# Editing a nanobody against a TusA family sulfurtransferase

The target is a sulfurtransferase TusA family protein from Alphaproteobacteria, possibly a single domain of it: MQLDVSGHKCPIPVLRLRRIMEKMKPGHYVELKATDMMTLIDIPNFCRETGQKLVHTTETDKYIIFVIEKC

The starting binder is a nanobody (VHH): DVQLQESGGGSVQAGGSLTLSCTASGLSSSYDFMGWYRQAPGKERELIATITRDGNARYKDSVQGRFIITRDNTGDNTKSTVTLQMNRLKPEDTAVYYCNTADYSTGKRTWGQGTRVTVSS

Computed backbone of the complex, before any changes:
Amino acid sequence: MQLDVSGHKCPIPVLRLRRIMEKMKPGHYVELKATDMMTLIDIPNFCRETGQKLVHTTETDKYIIFVIEKC
Amino acid sequence: DVQLQESGGGSVQAGGSLTLSCTASGLSSSYDFMGWYRQAPGKERELIATITRDGNARYKDSVQGRFIITRDNTGDNTKSTVTLQMNRLKPEDTAVYYCNTADYSTGKRTWGQGTRVTVSS
Repeated sequence: MQLDVSGHKCPIPVLRLRRIMEKMKPGHYVELKATDMMTLIDIPNFCRETGQKLVHTTETDKYIIFVIEKC
Repeated sequence: DVQLQESGGGSVQAGGSLTLSCTASGLSSSYDFMGWYRQAPGKERELIATITRDGNARYKDSVQGRFIITRDNTGDNTKSTVTLQMNRLKPEDTAVYYCNTADYSTGKRTWGQGTRVTVSS
């Protein structure tokens, strides 16, 4: 599952991620694409607080890509 | 064009304090984020502290309670100064520290040249 939140400033990226993950079954993944650098703090915090697994984070010149497993 | 200049790096004994400063110019309104990364020898660059224009600060767990980030904006949105107060320094804090900002609408990043911090035991 892919979720593109590029161009959006905090708190929008985390709010949209939370909304989608509430509906997901365990063992499924979200690929989150963002441009707001605050996501580098907010997304790991969300995963810790809600018990989801942050599998991978990639920073490119323009984007941050998060892979998150619903647990 | 956005320009960042770090200063304040140096050598200090464990338990000591240092203050880093980053001056930014050429900012537009979509440059809300400012942050400090560090890169220790042989390690990946890591984001350790961030602050928004409104002064909302966030920290990585490894520095929480020891480092304090603050921000002073000018009367317009084109300039800012960000300060990182580093207290109770440990040898594992030894790294090159980079100031960073990004345009949240496009994702374009701007980096400073880095300032070296050495903490000896």

The target site includes the hydrophobic helical residues Met37, Met38, Leu40 and Ile41. Nearby are Asp42 and Arg48, also helical, Glu59 on a strand, and loops carrying Gly7, Lys9, Thr35, Asp36, Asp61 and Lys62.

All structures and effects on binding described here are inferred by computation, not observed. Numbering is sequential along each chain and follows no antibody scheme. Each design edits the binder's recognition loops (CDR1 to CDR3) and is compared with the parent, the best design so far. The first parent is the starting nanobody, which cannot be placed reliably on the target.

Design 1. The binder takes tryptophan in place of Arg58 in CDR2, with glutamate in place of Asp103 and aspartate in place of Gly107 in CDR3. Predicted binding is reduced. The edits make the loops more negative, but neither design has a dependable pose, so contacts cannot explain the result.

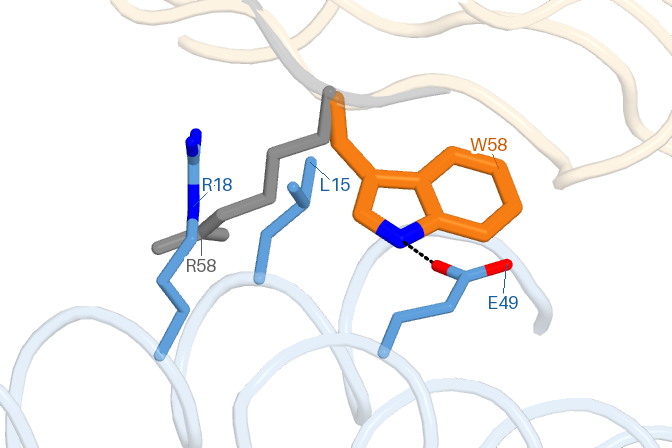
Tryptophan (orange) in place of Arg58 (gray), with the parent overlaid on the new pose near target Leu15, Arg18 and Glu49 (blue). Here and below, any dashes link polar atoms that lie close in one sampled model; some don't hold up in repeat predictions, and the text doesn't count them.

Design 2. CDR3 receives phenylalanine in place of Asp103 and lysine in place of Arg109, neither of which has known contacts. The pair is computed to be unfavorable. The pose is still uncertain, and so is the cause.

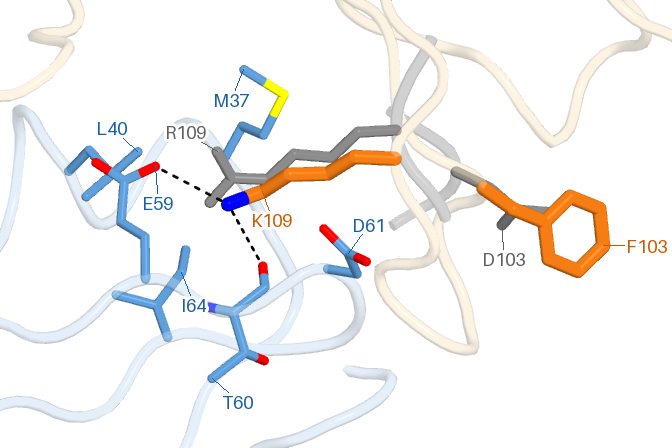
Phenylalanine and lysine in place of Asp103 and Arg109, with target Met37, Leu40 and Glu59.

Design 3. The edits, again in CDR3, are glutamate in place of Ser105 and leucine in place of Arg109. They reduce predicted binding. An acid is added and a positive charge removed, but no reliable interface shows whether either matters.

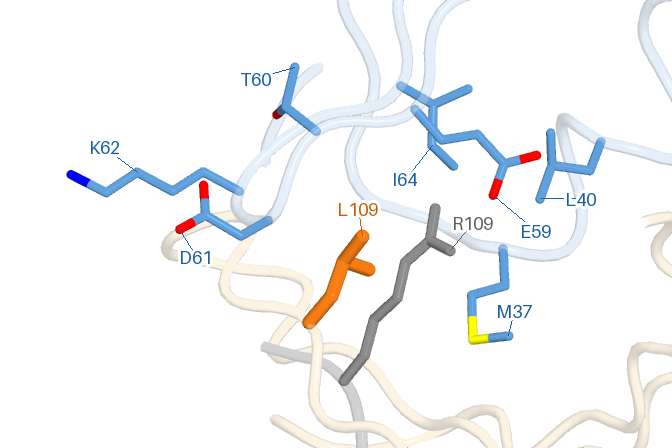
Leucine in place of Arg109, beside target Met37, Glu59 and Ile64.

Design 4. CDR2 takes phenylalanine in place of Thr52 and glutamine in place of Arg58, while CDR3 takes asparagine in place of Ser105. The combination is computed to be unfavorable, again without a pose firm enough to interpret.

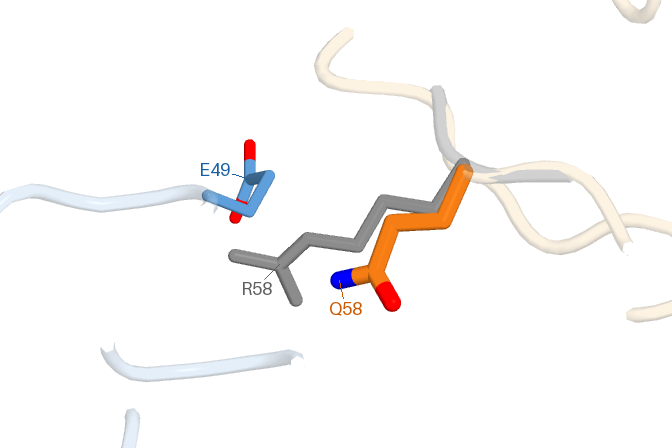
Glutamine in place of Arg58 near target Glu49, with the parent overlaid on the new pose.

Design 5. Glutamate in place of Asp32 in CDR1 accompanies valine in place of both Tyr104 and Thr106 in CDR3. Predicted binding is essentially unchanged, and the starting nanobody remains the parent. Since neither docks convincingly, this says little about what these positions tolerate in a formed interface.

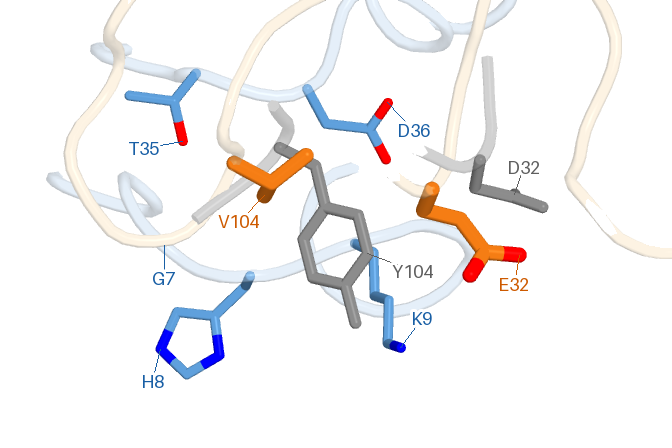
Glutamate and valine in place of Asp32 and Tyr104, with target Lys9, Thr35 and Asp36.

Design 6. Two side chains without known contacts shrink, with leucine in place of Phe33 in CDR1 and glycine in place of Ala102 in CDR3. Predicted binding is greatly improved, and both edits are carried forward. A well-defined pose appears, in which Leu33 rests against target Met37 and Met38 while Gly102 grazes Met37. Removing bulk may make room for the methionines, although the two edits' contributions cannot be separated.

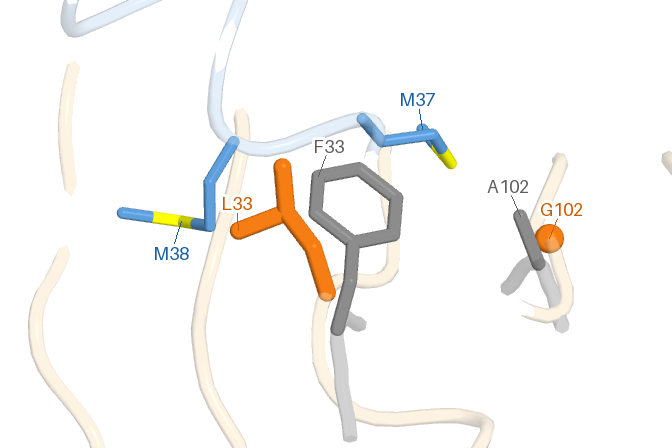
Leucine and glycine in place of Phe33 and Ala102, with target Met37 and Met38.

Design 7. This design has tryptophan in place of Thr52, isoleucine in place of Asn100 in CDR3 and glutamine in place of Gly107. In the parent, Thr52 brushes target Met38, Asn100 target Met37, and Gly107 target Thr35, Asp61 and Lys62. The set is computed to be strongly unfavorable. Trp52 packs against target Met38, Gln107 hydrogen-bonds to the backbone of target Met37, and binder Leu47 and Arg58 gain contacts. However, the pose shifts, Ile100 has no steady partner, and binder Tyr104 loses its backbone hydrogen bond to target Thr35. These losses may outweigh the gains.

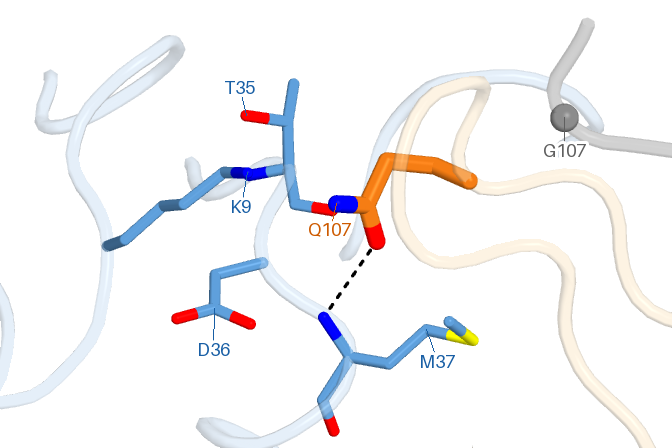
Glutamine in place of Gly107 near target Thr35 and Met37, with the parent overlaid on the new pose.

Design 8. The edits are phenylalanine in place of Ser29 in CDR1, arginine in place of Tyr104 and valine in place of Ser105. Ser29 has no lasting contact, Tyr104 lies against target Lys9 and Asp36, and Ser105 skims target Gly7 and Thr35. Predicted binding is sharply reduced. Yet Arg104 keeps the tyrosine's contacts and adds a salt bridge and a backbone hydrogen bond with target Asp36, while the Val105 backbone bonds to target Thr35. The contacts do not explain this loss.

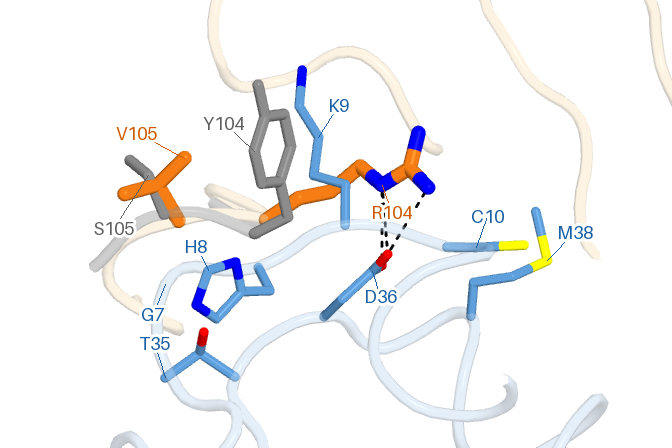
Arginine and valine in place of Tyr104 and Ser105, with target Lys9, Thr35 and Asp36.

Design 9. The binder receives asparagine in place of Thr52, alanine in place of Thr101 in CDR3 and tyrosine in place of Arg109. The threonines lightly touch target Met38 and Met37, respectively, while Arg109 lies along target Met37 and forms a salt bridge with target Glu59. These edits are computed to be highly unfavorable, and the pose becomes uncertain. Loss of the salt bridge is a plausible cause, since tyrosine offers packing surface but no positive charge.

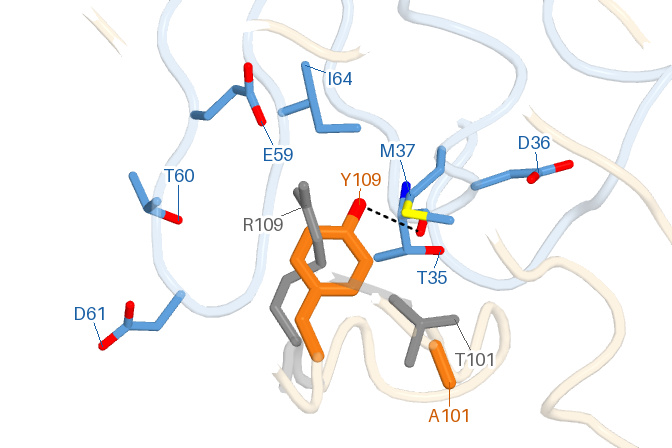
Alanine and tyrosine in place of Thr101 and Arg109, with target Met37 and Glu59.

Design 10. Phenylalanine in place of Leu33 comes with glycine in place of Arg58 and glutamine in place of Thr101. Leu33 contacts target Met37 and Met38, Arg58 leans on target Ile41, and Thr101 just reaches target Met37. Predicted binding is greatly reduced, and no reliable pose remains. The restored ring may crowd the methionines even with binder Gly102 present, though either of the other edits could be responsible.

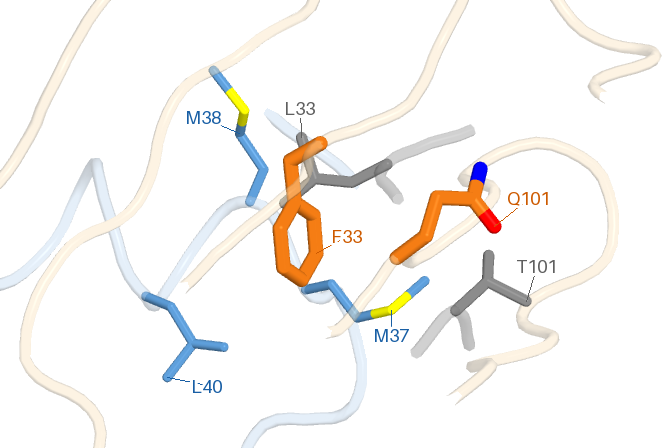
Phenylalanine and glutamine in place of Leu33 and Thr101, with target Met37, Met38 and Leu40.

Design 11. The edits are threonine in place of Leu33 and asparagine in place of both Thr52 and Thr101. All three old residues meet the target's Met37 and Met38 patch, the threonines only lightly. The set is computed to be strongly favorable, and this design becomes the parent. Thr33 still packs against target Met37 and adds a hydrogen bond to target Asp36, Asn52 settles against target Met38, and Asn101 remains a marginal contact. Binder Leu47 and Thr50 gain packing against target Met37, and Leu47 also against target Ile41. Threonine, with both a methyl and a hydroxyl, probably suits this boundary between hydrophobic and acidic surface, but no edit is tested alone.

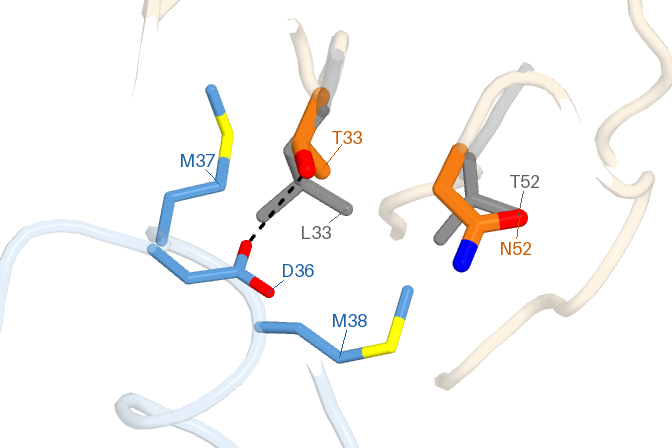
Threonine and asparagine in place of Leu33 and Thr52 near target Asp36, Met37 and Met38, with the parent overlaid on the new pose.

Design 12. Isoleucine goes in place of both Gly35 in CDR1, which grazes target Met37, and Thr50 in CDR2, which sits against target Met37 and Met38. Predicted binding is reduced by a wide margin. The binder loses its defined pose, suggesting that there is little room for extra bulk beside the methionines, even when that bulk is hydrophobic.

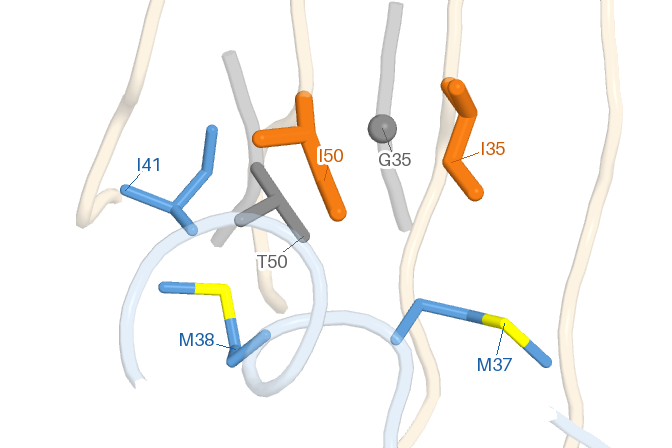
Isoleucine in place of Gly35 and Thr50, with target Met37, Met38 and Ile41.

Design 13. CDR3 takes phenylalanine in place of Tyr104, valine in place of Thr106 and proline in place of Gly107. Tyr104 packs against target Lys9, Thr35 and Asp36, and its backbone hydrogen-bonds to target Gly7 and Thr35. The other two both brush target Lys62. The edits are computed to be very unfavorable, leaving no dependable pose. Proline may forbid the loop shape that supports those backbone bonds, although two hydroxyl groups are also lost.

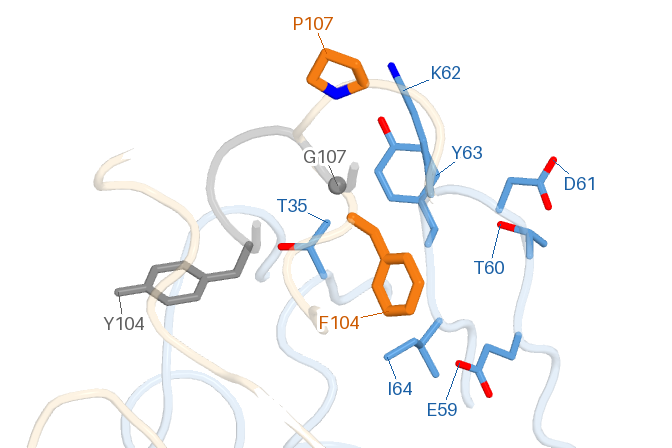
Phenylalanine and proline in place of Tyr104 and Gly107, overlaid on the parent's pose near target Thr35, Asp61 and Lys62.

Design 14. Two starting residues return, with phenylalanine in place of Thr33 and alanine in place of Gly102. Thr33 bonds to target Asp36 and packs against target Met37, which Gly102 only skims. Predicted binding is greatly reduced, and the binder can no longer be placed reliably. This mirrors design 6 and supports the inference that at least one of these positions must stay small.

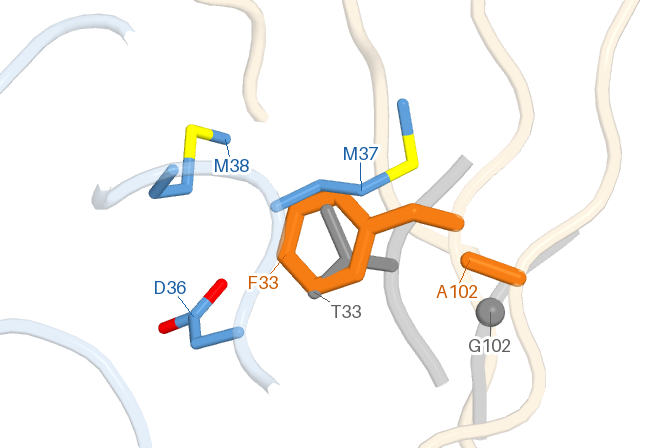
Phenylalanine and alanine in place of Thr33 and Gly102, with target Asp36, Met37 and Met38.

Design 15. Proline in place of Asp54 in CDR2 joins leucine in place of both Asn100 and Arg109. Asp54 and Arg109 form salt bridges with target Lys9 and Glu59, respectively, and Asn100 and Arg109 both rest on target Met37. The combination is computed to be strongly unfavorable. The binder adopts a different pose, with Pro54 disengaged, Leu100 grazing target Ile41, and Leu109 against target Ile41 and Asn45. The lost charge pairs probably help set the parent's orientation.

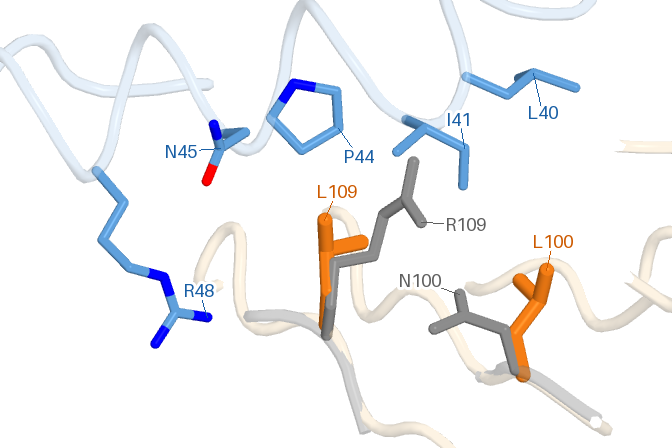
Leucine in place of Asn100 and Arg109 near target Ile41 and Asn45, with the parent overlaid on the new pose.

Design 16. The binder has isoleucine in place of Tyr104, which lies across target Lys9, Thr35 and Asp36, and glutamate in place of Gly107, which brushes target Thr35, Asp61 and Lys62. Predicted binding is reduced. Glu107 gains a hydrogen bond to target Tyr63, and Ile104 keeps much of the packing but lacks the backbone bond to target Gly7. Binder Asp54 also loses its salt bridge to target Lys9, so a looser hold on that target loop may be the reason.

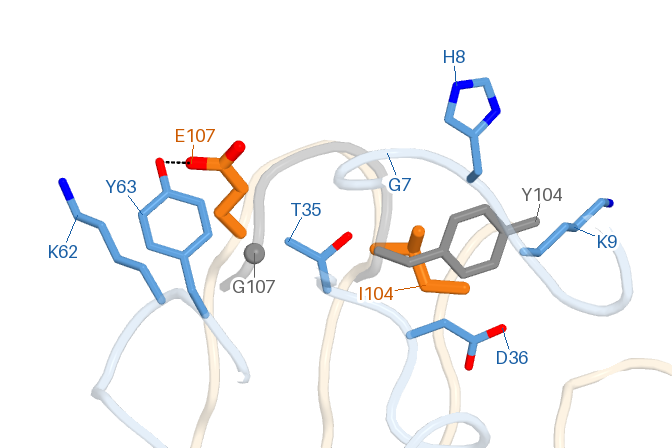
Isoleucine and glutamate in place of Tyr104 and Gly107, with target Gly7, Lys9, Thr35 and Tyr63.

Design 17. CDR2 receives serine in place of Thr50, valine in place of Ile51 and aspartate in place of Arg58. Thr50 contacts target Met37 and Met38, and Ile51 just reaches the latter. Arg58 spans target Met38 and Ile41 and forms a salt bridge with target Asp42. Predicted binding is severely reduced, and the pose is no longer defined. Asp58 would be expected to repel target Asp42, and the shorter side chains may also leave gaps.

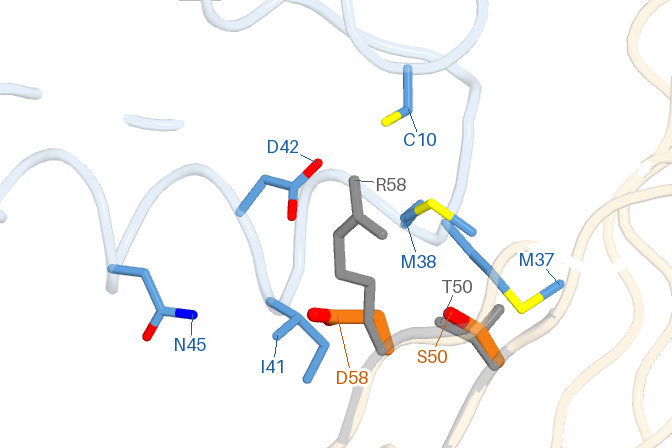
Serine and aspartate in place of Thr50 and Arg58, overlaid on the parent's pose near target Met38, Ile41 and Asp42.

Design 18. The edits are phenylalanine in place of Met34 in CDR1, tyrosine in place of Arg58 and asparagine in place of Tyr104. Met34 lightly touches target Met37, Arg58 pairs with target Asp42, and Tyr104 covers target Lys9, Thr35 and Asp36. The set is computed to be highly unfavorable, with no trustworthy pose. Losing both a salt bridge and a broad packing surface is a likely explanation.

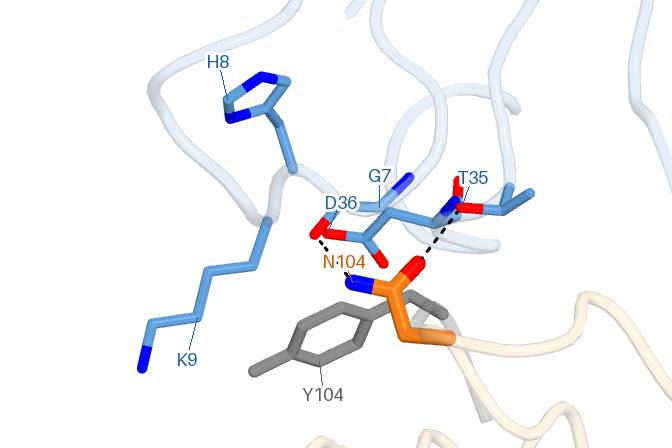
Asparagine in place of Tyr104, with target Gly7, Lys9, Thr35 and Asp36.

The best overall is design 11, which differs from the starting nanobody by Thr33, Asn52, Asn101 and Gly102. Its predicted binding is greatly improved over the start, and its interface is modelled with confidence.

Its sequence is: DVQLQESGGGSVQAGGSLTLSCTASGLSSSYDTMGWYRQAPGKERELIATINRDGNARYKDSVQGRFIITRDNTGDNTKSTVTLQMNRLKPEDTAVYYCNNGDYSTGKRTWGQGTRVTVSS

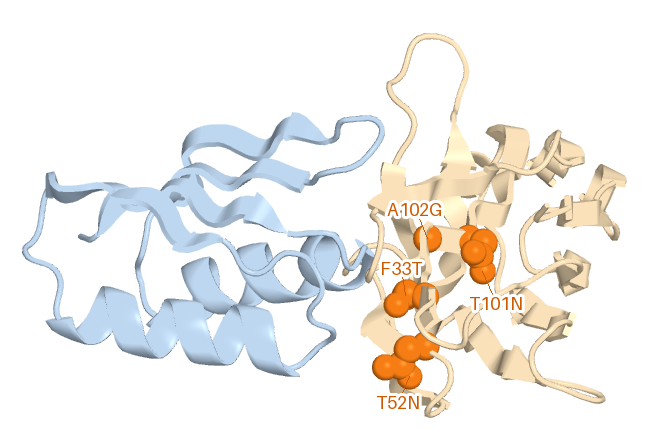
The whole final complex, with the target pale blue, the binder pale orange and side chains that differ from the start as orange spheres.

The predictions favor a binder that surrounds target Met37 and Met38 with compact side chains. Binder Thr33, Thr50, Asn52 and Asn100 provide this packing, with Gly102 alongside, and Thr33 also hydrogen-bonds to target Asp36. The binder's framework Leu47 extends the hydrophobic contact to target Leu40 and Ile41.

Around this center, the predictions favor complementary charges: binder Asp54 with target Lys9, binder Arg58 with target Asp42, binder Asp61 with target Arg48, and binder Arg109 with target Glu59, which also hydrogen-bonds to binder Tyr37. Arginine appears apt at 58 and 109 because its long chain packs while its tip pairs with an acid. In CDR3, the favored arrangement keeps Tyr104, with its backbone bonded to target Gly7 and Thr35, and glycine at 107.

The predictions argue against pairing phenylalanine at 33 with alanine at 102, enlarging 35 and 50 together, putting leucine or isoleucine at 100, and removing the salt-bridging residues. Because every design combines edits, preferences at single positions remain inferences. Added contacts alone do not ensure better predicted binding, and the favored binder is one that fits closely around the methionines while keeping its surrounding polar partners.